# Mutating a minibinder against a DUF1232 domain-containing protein

Target, a DUF1232 domain-containing protein: MRRSGSTMRRRLVRIFDRGRETIDQEGIRSALHRAGRTIGELERKGIPDVLRKIWEDVRDMYALLRDSLAGRYSVPFRTIAAIAVTLLYLANPLDLIPDFIPGVGYIDDVFIVTLCLRFIATDLQAYRRWRSKQEGAEGS

Starting binder: SKEDMKELKKLVKEGDVEKLLKFVNRLIKKKEGSKIAKIVKSIVKSFVRKVDDKEDTFIFLTFAAAALIQ

Backbone model:
Amino acid sequence: MRRSGSTMRRRLVRIFDRGRETIDQEGIRSALHRAGRTIGELERKGIPDVLRKIWEDVRDMYALLRDSLAGRYSVPFRTIAAIAVTLLYLANPLDLIPDFIPGVGYIDDVFIVTLCLRFIATDLQAYRRWRSKQEGAEGS
Amino acid sequence: SKEDMKELKKLVKEGDVEKLLKFVNRLIKKKEGSKIAKIVKSIVKSFVRKVDDKEDTFIFLTFAAAALIQ
Repeated sequence: MRRSGSTMRRRLVRIFDRGRETIDQEGIRSALHRAGRTIGELERKGIPDVLRKIWEDVRDMYALLRDSLAGRYSVPFRTIAAIAVTLLYLANPLDLIPDFIPGVGYIDDVFIVTLCLRFIATDLQAYRRWRSKQEGAEGS
Repeated sequence: SKEDMKELKKLVKEGDVEKLLKFVNRLIKKKEGSKIAKIVKSIVKSFVRKVDDKEDTFIFLTFAAAALIQ
């Protein structure tokens, strides 16, 4: 049985579960909204070269989160949470615009996004296949 | 901060998920009132309740700490 994991989870909840429970769906939707603004800004201003290699991955993470929240596609919560927090990380400098465009900040962003991509790799690959079929089937 | 990033790197090396969660909690309190901290707190709370995998939780908490340090 999963006794070790269950005991660890109860300890973690006790450590962290202070005060009133906050609805995680609202936080995740806020992460999506903030990410959409960041992506839109960078696409209008021009995507820095350091981010070009991973930009499609960032957009796919955004699209996966959006499709998941809309009920069009289902992934485990661990994947939703990882994408939401990673997109919040990317969007955080936008609340302090314009001071966060230097390449140094983007080096840190590439690392975090790459770590997230490894974490969600199986789900992202399946999502890309699903989306490709949707686009091919939209011959309406 | 640089001091917070140094502690994060140390905690990641140690691999102790309870210590890392306590660190995340301290970062949330340090940034009390921040919109980002409120959102991250909500997601972390749900993650520790819903995900029963020690390694997944540890990796996620690393993301959460990074988001809070920025």

Every structure and every effect on binding described here was computed, and none was measured.

## Trial 1: E18L/I28P

In the binder's second helix, E18 formed a salt bridge with target R11 and lay against I15, while binder I28 touched target F16. Predicted affinity fell sharply, and the starting design remained the running best. The variant could not be placed reliably. Proline probably disturbed the helix, and leucine could not keep the salt bridge, but the two effects were not separated.

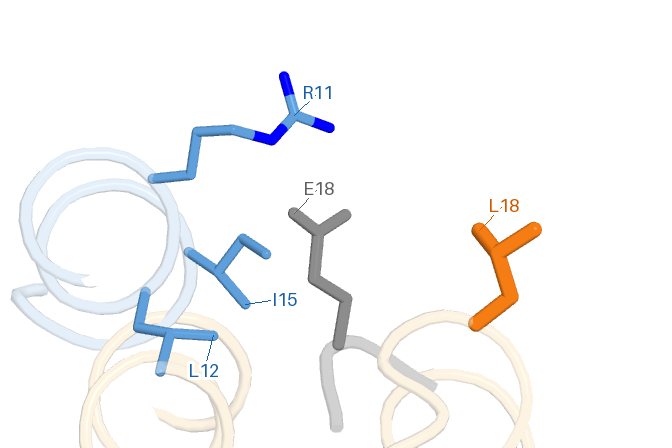
E18L overlaid on the earlier pose, with the old side chain gray, the new one orange, and target R11, L12 and I15 blue. Each close-up shows one of several predicted models, with close polar atoms joined by dashes; a bond that most other predictions lack is treated as absent in the text.

## Trial 2: V51R

V51, in the loop between binder helices 3 and 4, rested against target R78. As a result of V51R, much predicted affinity was lost. No dependable pose emerged, though a new positive charge beside the target arginine suggested repulsion.

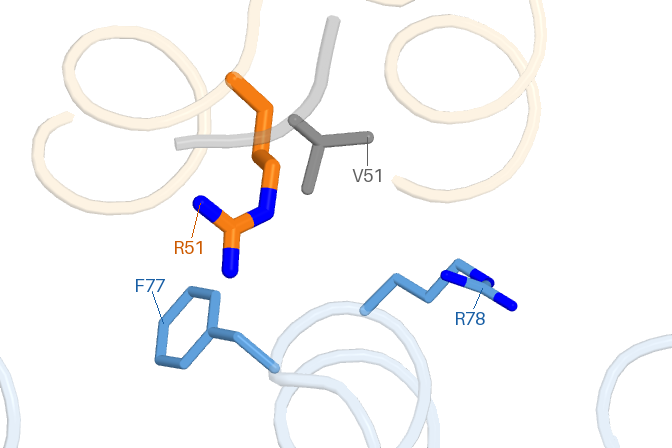
V51R beside target F77 and R78.

## Trial 3: E18Q/I39F

Binder E18 paired with target R11, and I39 in helix 3 touched target G27, S30 and L88. The call on predicted binding was worse. Q18 only grazed target M8 and R11, while F39 met target G27, I28 and L88. Helix 2 also lost contacts with target I15 and F16, although binder R49 gained a salt bridge to target E21. Neutralizing E18 may have loosened that helix, but the bulkier F39 could also have contributed.

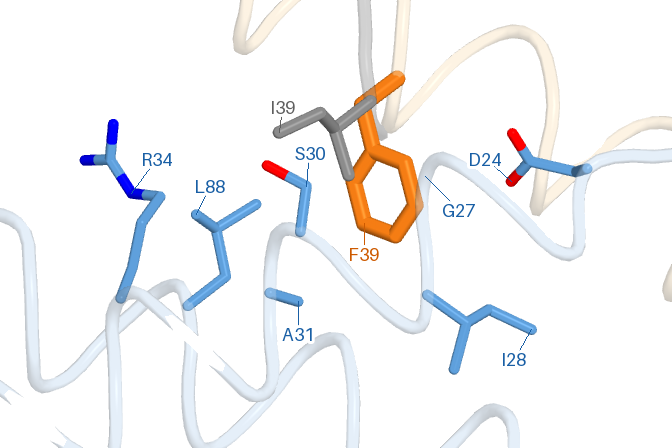
I39F among target G27, I28, S30 and L88.

## Trial 4: V17M/F47V

V17 in binder helix 2 touched target L12, and F47 in helix 3 lay against target F77, R78 and A81. Predicted affinity went far down. The binding arrangement became uncertain. Valine probably could not fill the space left by the aromatic ring, though the longer methionine remained another possible cause.

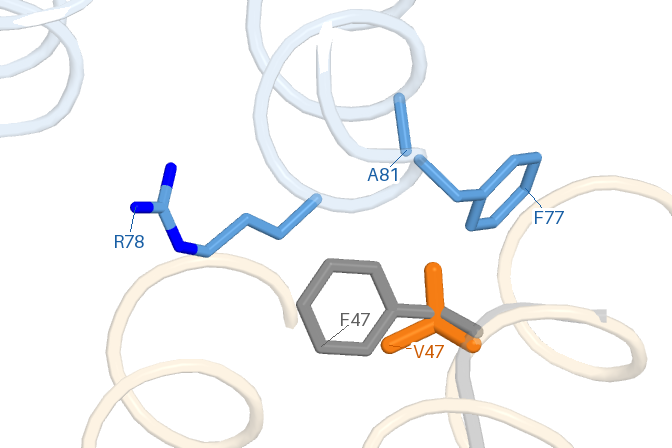
F47V overlaid on the earlier pose, near target F77, R78 and A81.

## Trial 5: L8F/K50Q

L8 in binder helix 1 had no consistent target contact, while K50 in helix 3 formed a salt bridge with target D24 and touched F77. With L8F/K50Q, predicted affinity was gained, and both mutations entered the running best. F8 still had no regular partner, and Q50 only brushed target R9 and F77. These contacts did not explain the gain, and neither mutation could be credited alone.

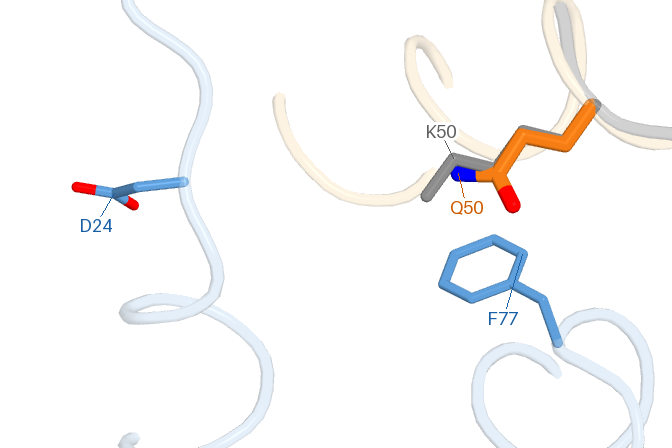
K50Q beside target D24 and F77.

## Trial 6: F47H/R49Y

In binder helix 3, F47 contacted target F77, R78 and A81, while R49 lightly touched target R9, V13, D17 and E21. The prediction for this pair was far worse, with no trustworthy pose. Histidine is smaller and more polar than phenylalanine, so the result, like that of V17M/F47V, suggested a need for a large hydrophobic residue at 47. Neither trial isolated that position.

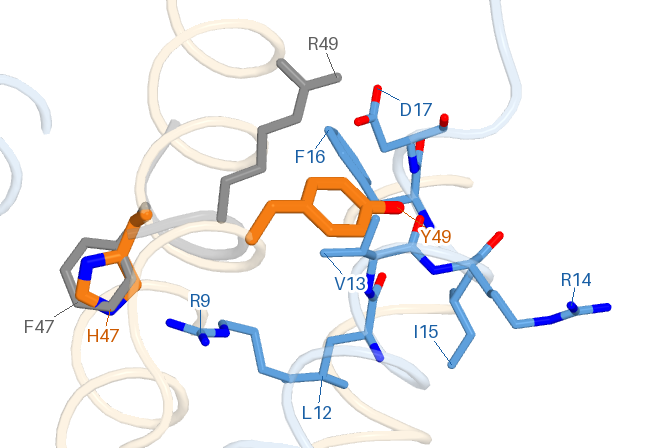
F47H/R49Y overlaid on the earlier pose, with target R9, V13, F16 and D17.

## Trial 7: V48Y

V48 in binder helix 3 sat against target L12. Modelled affinity dropped steeply. Y48 made no lasting target contact, binder E18 lost its salt bridge to target R11, and binder L21 lost target L12 and I15. The large ring probably pushed this target segment away from helix 2.

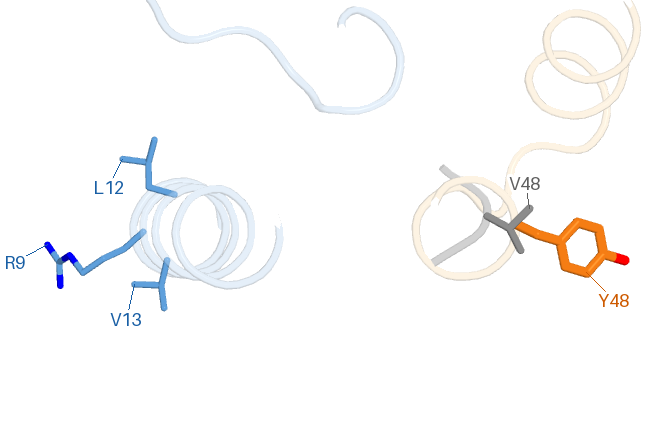
V48Y near target R9, L12 and V13.

## Trial 8: D52E

Binder loop residue D52 touched target G5, hydrogen-bonded to the S6 backbone and formed a salt bridge with R9. As a result of D52E, predicted affinity was neither appreciably gained nor lost, and the running best kept D52. E52 retained the G5 contact and the salt bridge but lacked the hydrogen bond, while binder V17 picked up target L12. Preserving the negative charge may have made the extra length tolerable.

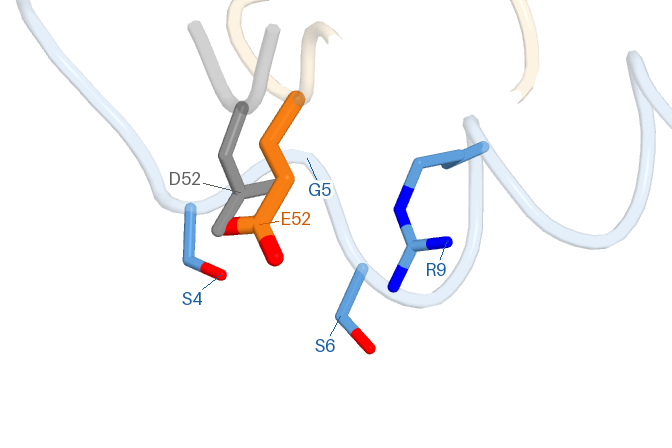
D52E beside target G5, S6 and R9.

## Trial 9: D53N/F63Y

Binder loop residue D53 grazed target M8, and F63 in helix 4 nestled among target A82, V85, L115, C116 and F119. The computed verdict was much worse. New contacts could not be assigned. The tyrosine hydroxyl plausibly suited this nonpolar pocket poorly, although the charge removed at 53 might also have mattered.

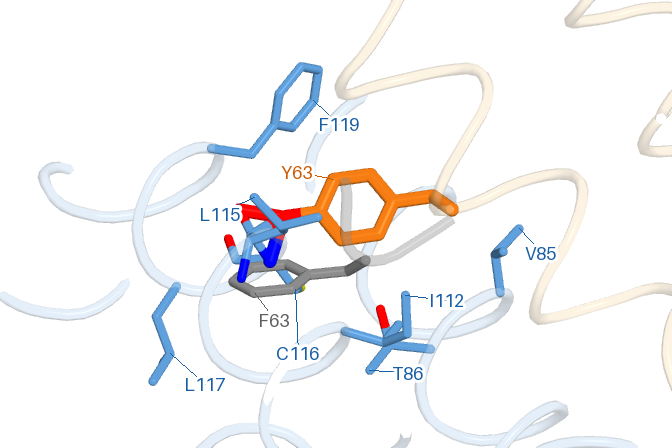
F63Y among target V85, L115, C116 and F119.

## Trial 10: I28M/D56N

Binder I28 touched target F16, while D56 in helix 4 formed a salt bridge with target R78 and lay against F119. Expected affinity fell heavily, and the binder's placement was unresolved. Asparagine resembles aspartate in shape but is neutral, so losing the charge pair was a reasonable explanation, with methionine's share unknown.

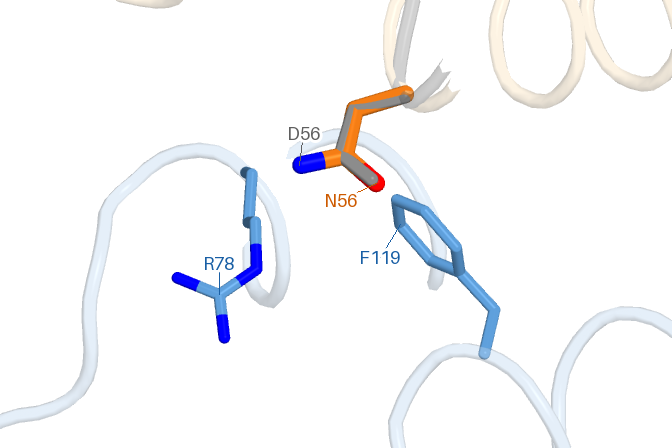
D56N beside target R78 and F119.

## Trial 11: A64I

A64 in binder helix 4 made only glancing contact with target V85. The mutation cost a great deal of predicted affinity. No convincing complex resulted. There was probably too little room for a branched side chain, either against the target or within the binder.

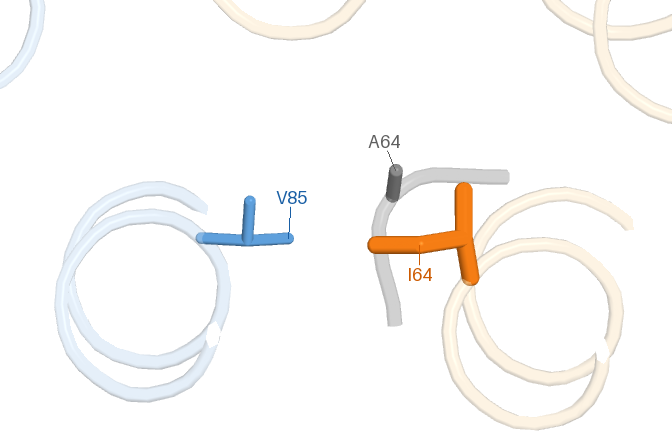
A64I near target V85.

## Trial 12: I43S/Q50A

In binder helix 3, I43 fitted against target I28, A81 and V85, while Q50 skimmed target R9 and F77. The call on modelled binding was far worse, and the pose was uncertain. Putting a small polar serine against three hydrophobic residues seemed the likelier cause, but Q50A was not tested separately.

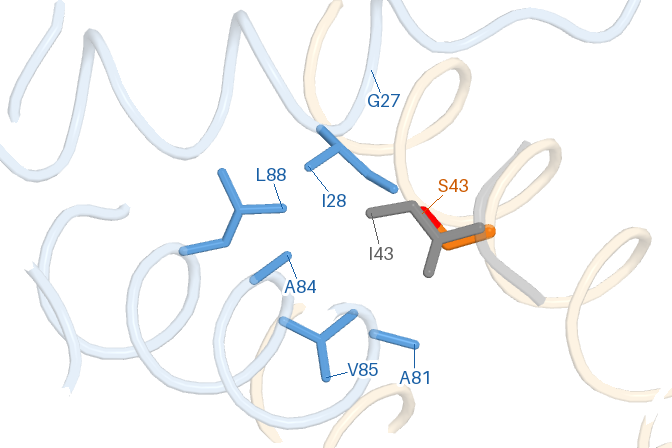
I43S overlaid on the earlier pose, facing target I28, A81 and V85.

## Trial 13: V48W

Binder V48, next to target L12, was changed to tryptophan. Predicted affinity went sharply down, leaving no reliable contacts to inspect. Together with V48Y, this single mutation suggested that the site could not accommodate a large aromatic ring.

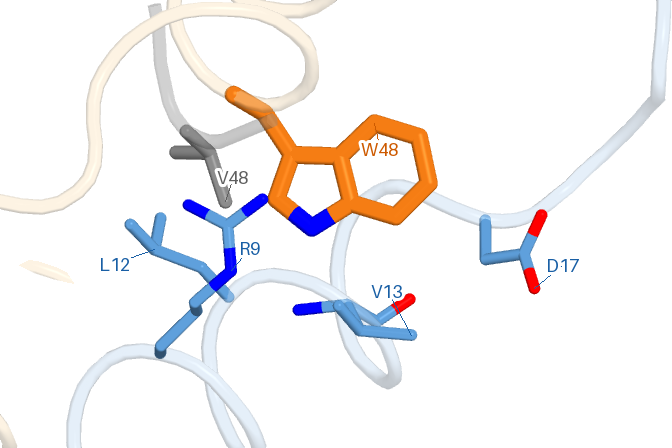
V48W near target R9, L12, V13 and D17.

## Trial 14: T62Y

T62 in binder helix 4 just reached target L115. As a result of T62Y, a large amount of computed affinity was lost. The variant had no well-defined placement. Crowding was possible, but the faint original contact offered little explanation.

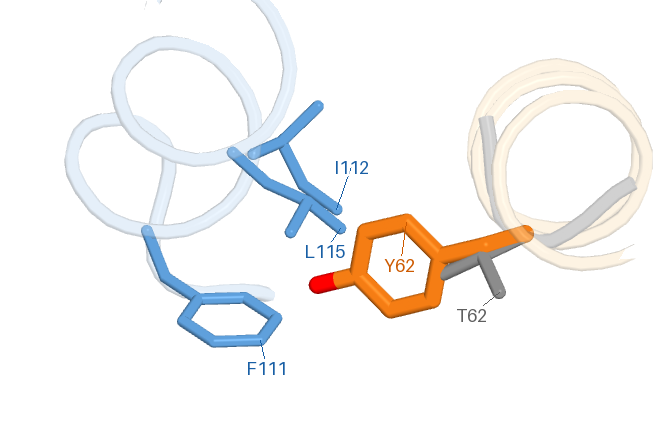
T62Y overlaid on the earlier pose, beside target F111, I112 and L115.

## Trial 15: A67Y

A67, near the end of binder helix 4, lay against target Y89. The verdict on predicted binding was much worse, with no credible pose. Alanine probably let the helix approach the target ring closely, which a second tyrosine would obstruct.

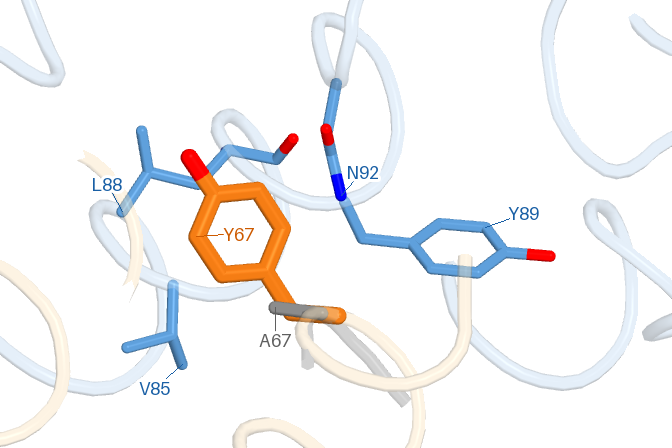
A67Y overlaid on the earlier pose, near target V85, L88, Y89 and N92.

## Trial 16: L21V/D56Y

L21 in binder helix 2 touched target L12, I15 and F16, and binder D56 paired with target R78 beside F119. Modelled affinity fell a long way. Both new residues kept those neighbors, but the salt bridge disappeared. Binder K22, K41 and I59 lost contacts, while V24 and I43 gained some. As with I28M/D56N, the missing charge was a plausible cause, though shortening L21 could have added to the loss.

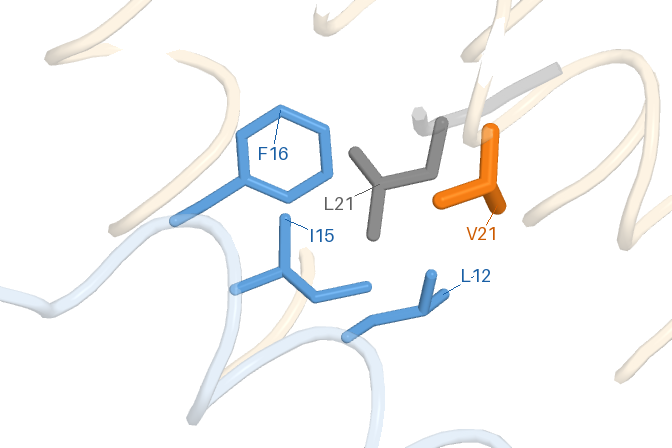
L21V against target L12, I15 and F16.

## Trial 17: N25P/R49E

N25 in binder helix 2 contacted target F16, and binder R49 brushed target R9, V13, D17 and E21. With N25P/R49E, much of the expected affinity was lost. P25 touched target I15 and F16, but binder L21 lost both and K22 lost I15. E49 grazed only target R9 and V13. Proline may have distorted the helix, and glutamate may have been repelled by the acidic target residues D17 and E21.

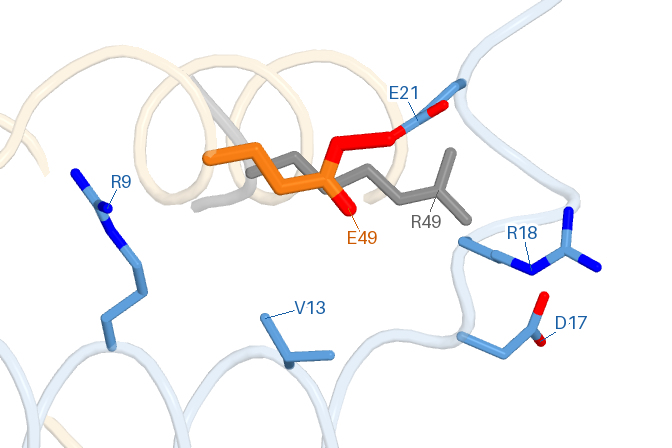
R49E near target R9, V13, D17 and E21.

## Trial 18: M5A

M5 in binder helix 1 rested on target loop residues Y106 and I107. The call on predicted binding was better, and M5A joined the running best. A5 kept only the Y106 contact. The shorter side chain might have let the helix settle more comfortably against the loop, but the contacts alone did not account for the gain.

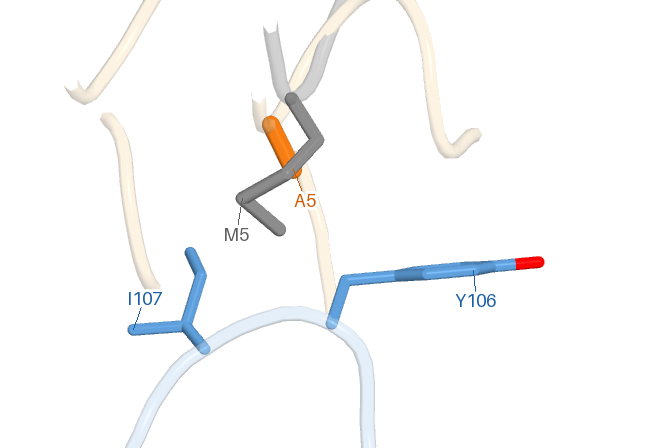
M5A beside target Y106 and I107.

## Trial 19: S1E/D52T

The binder's N-terminal S1 lightly touched target Y106, and binder D52 lay against target G5 and R9. Predicted affinity dropped sharply, and no dependable arrangement emerged. Since glutamate had been tolerated at 52, removing the negative charge near R9 was a possible cause, but S1E could not be excluded.

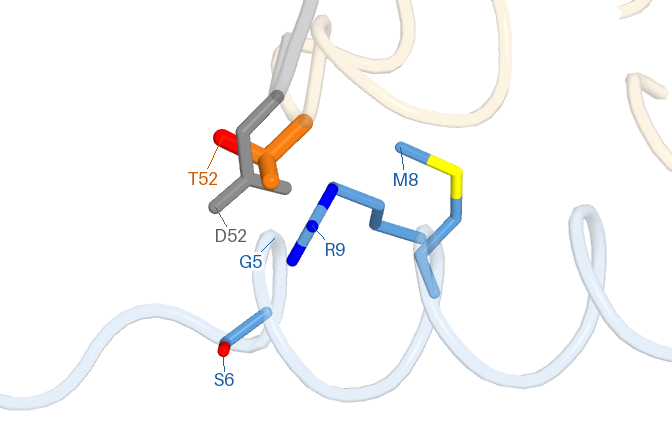
D52T overlaid on the earlier pose, near target G5, S6, M8 and R9.

## The final design: M5A/L8F/K50Q

The overall best design carried M5A/L8F/K50Q and was predicted to bind far better than the start. In its confidently modelled interface, binder A5 touched target Y106, F8 now reached target I107, and Q50 lay against target F77.

Final binder: SKEDAKEFKKLVKEGDVEKLLKFVNRLIKKKEGSKIAKIVKSIVKSFVRQVDDKEDTFIFLTFAAAALIQ

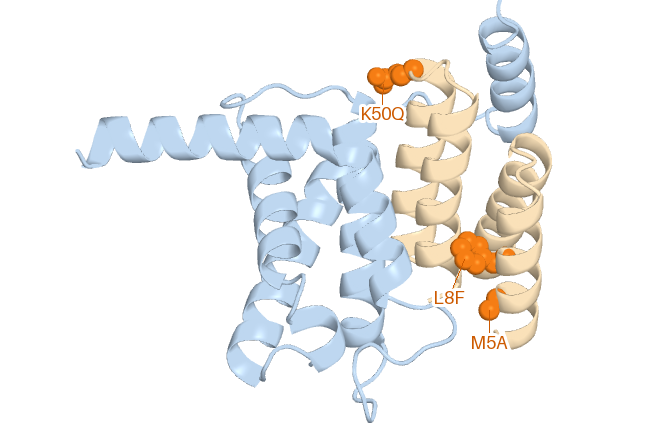
The final complex, with the target pale blue, the binder pale orange and the M5A/L8F/K50Q side chains as orange spheres.

## What the predictions favored

The predictions favored a broad hydrophobic face. Binder I43, F47, F60 and F63 covered the target surface around F77, A81, A82 and V85, with F63 extending to target L115, C116 and F119. Aliphatic binder residues L21, I28, V44 and V48 met a second patch formed by target L12, V13, I15 and F16. Smaller or more polar replacements at 21, 43, 47 and 63 fared poorly, although each came with a second mutation.

Around this face, the favored designs kept acidic binder residues near target arginines: E18 by R11, D56 by R78, and aspartate or glutamate at 52 by R9. Basic binder residues K45 and R49 paired with target D17. The salt bridge from binder K50 was dispensable, at least alongside L8F.

Elsewhere on the binder, the predictions favored compact side chains: alanine at 5, 64 and 67, valine at 48 and threonine at 62. They argued against added bulk at those sites, against arginine at 51 and, less directly, against proline in helix 2.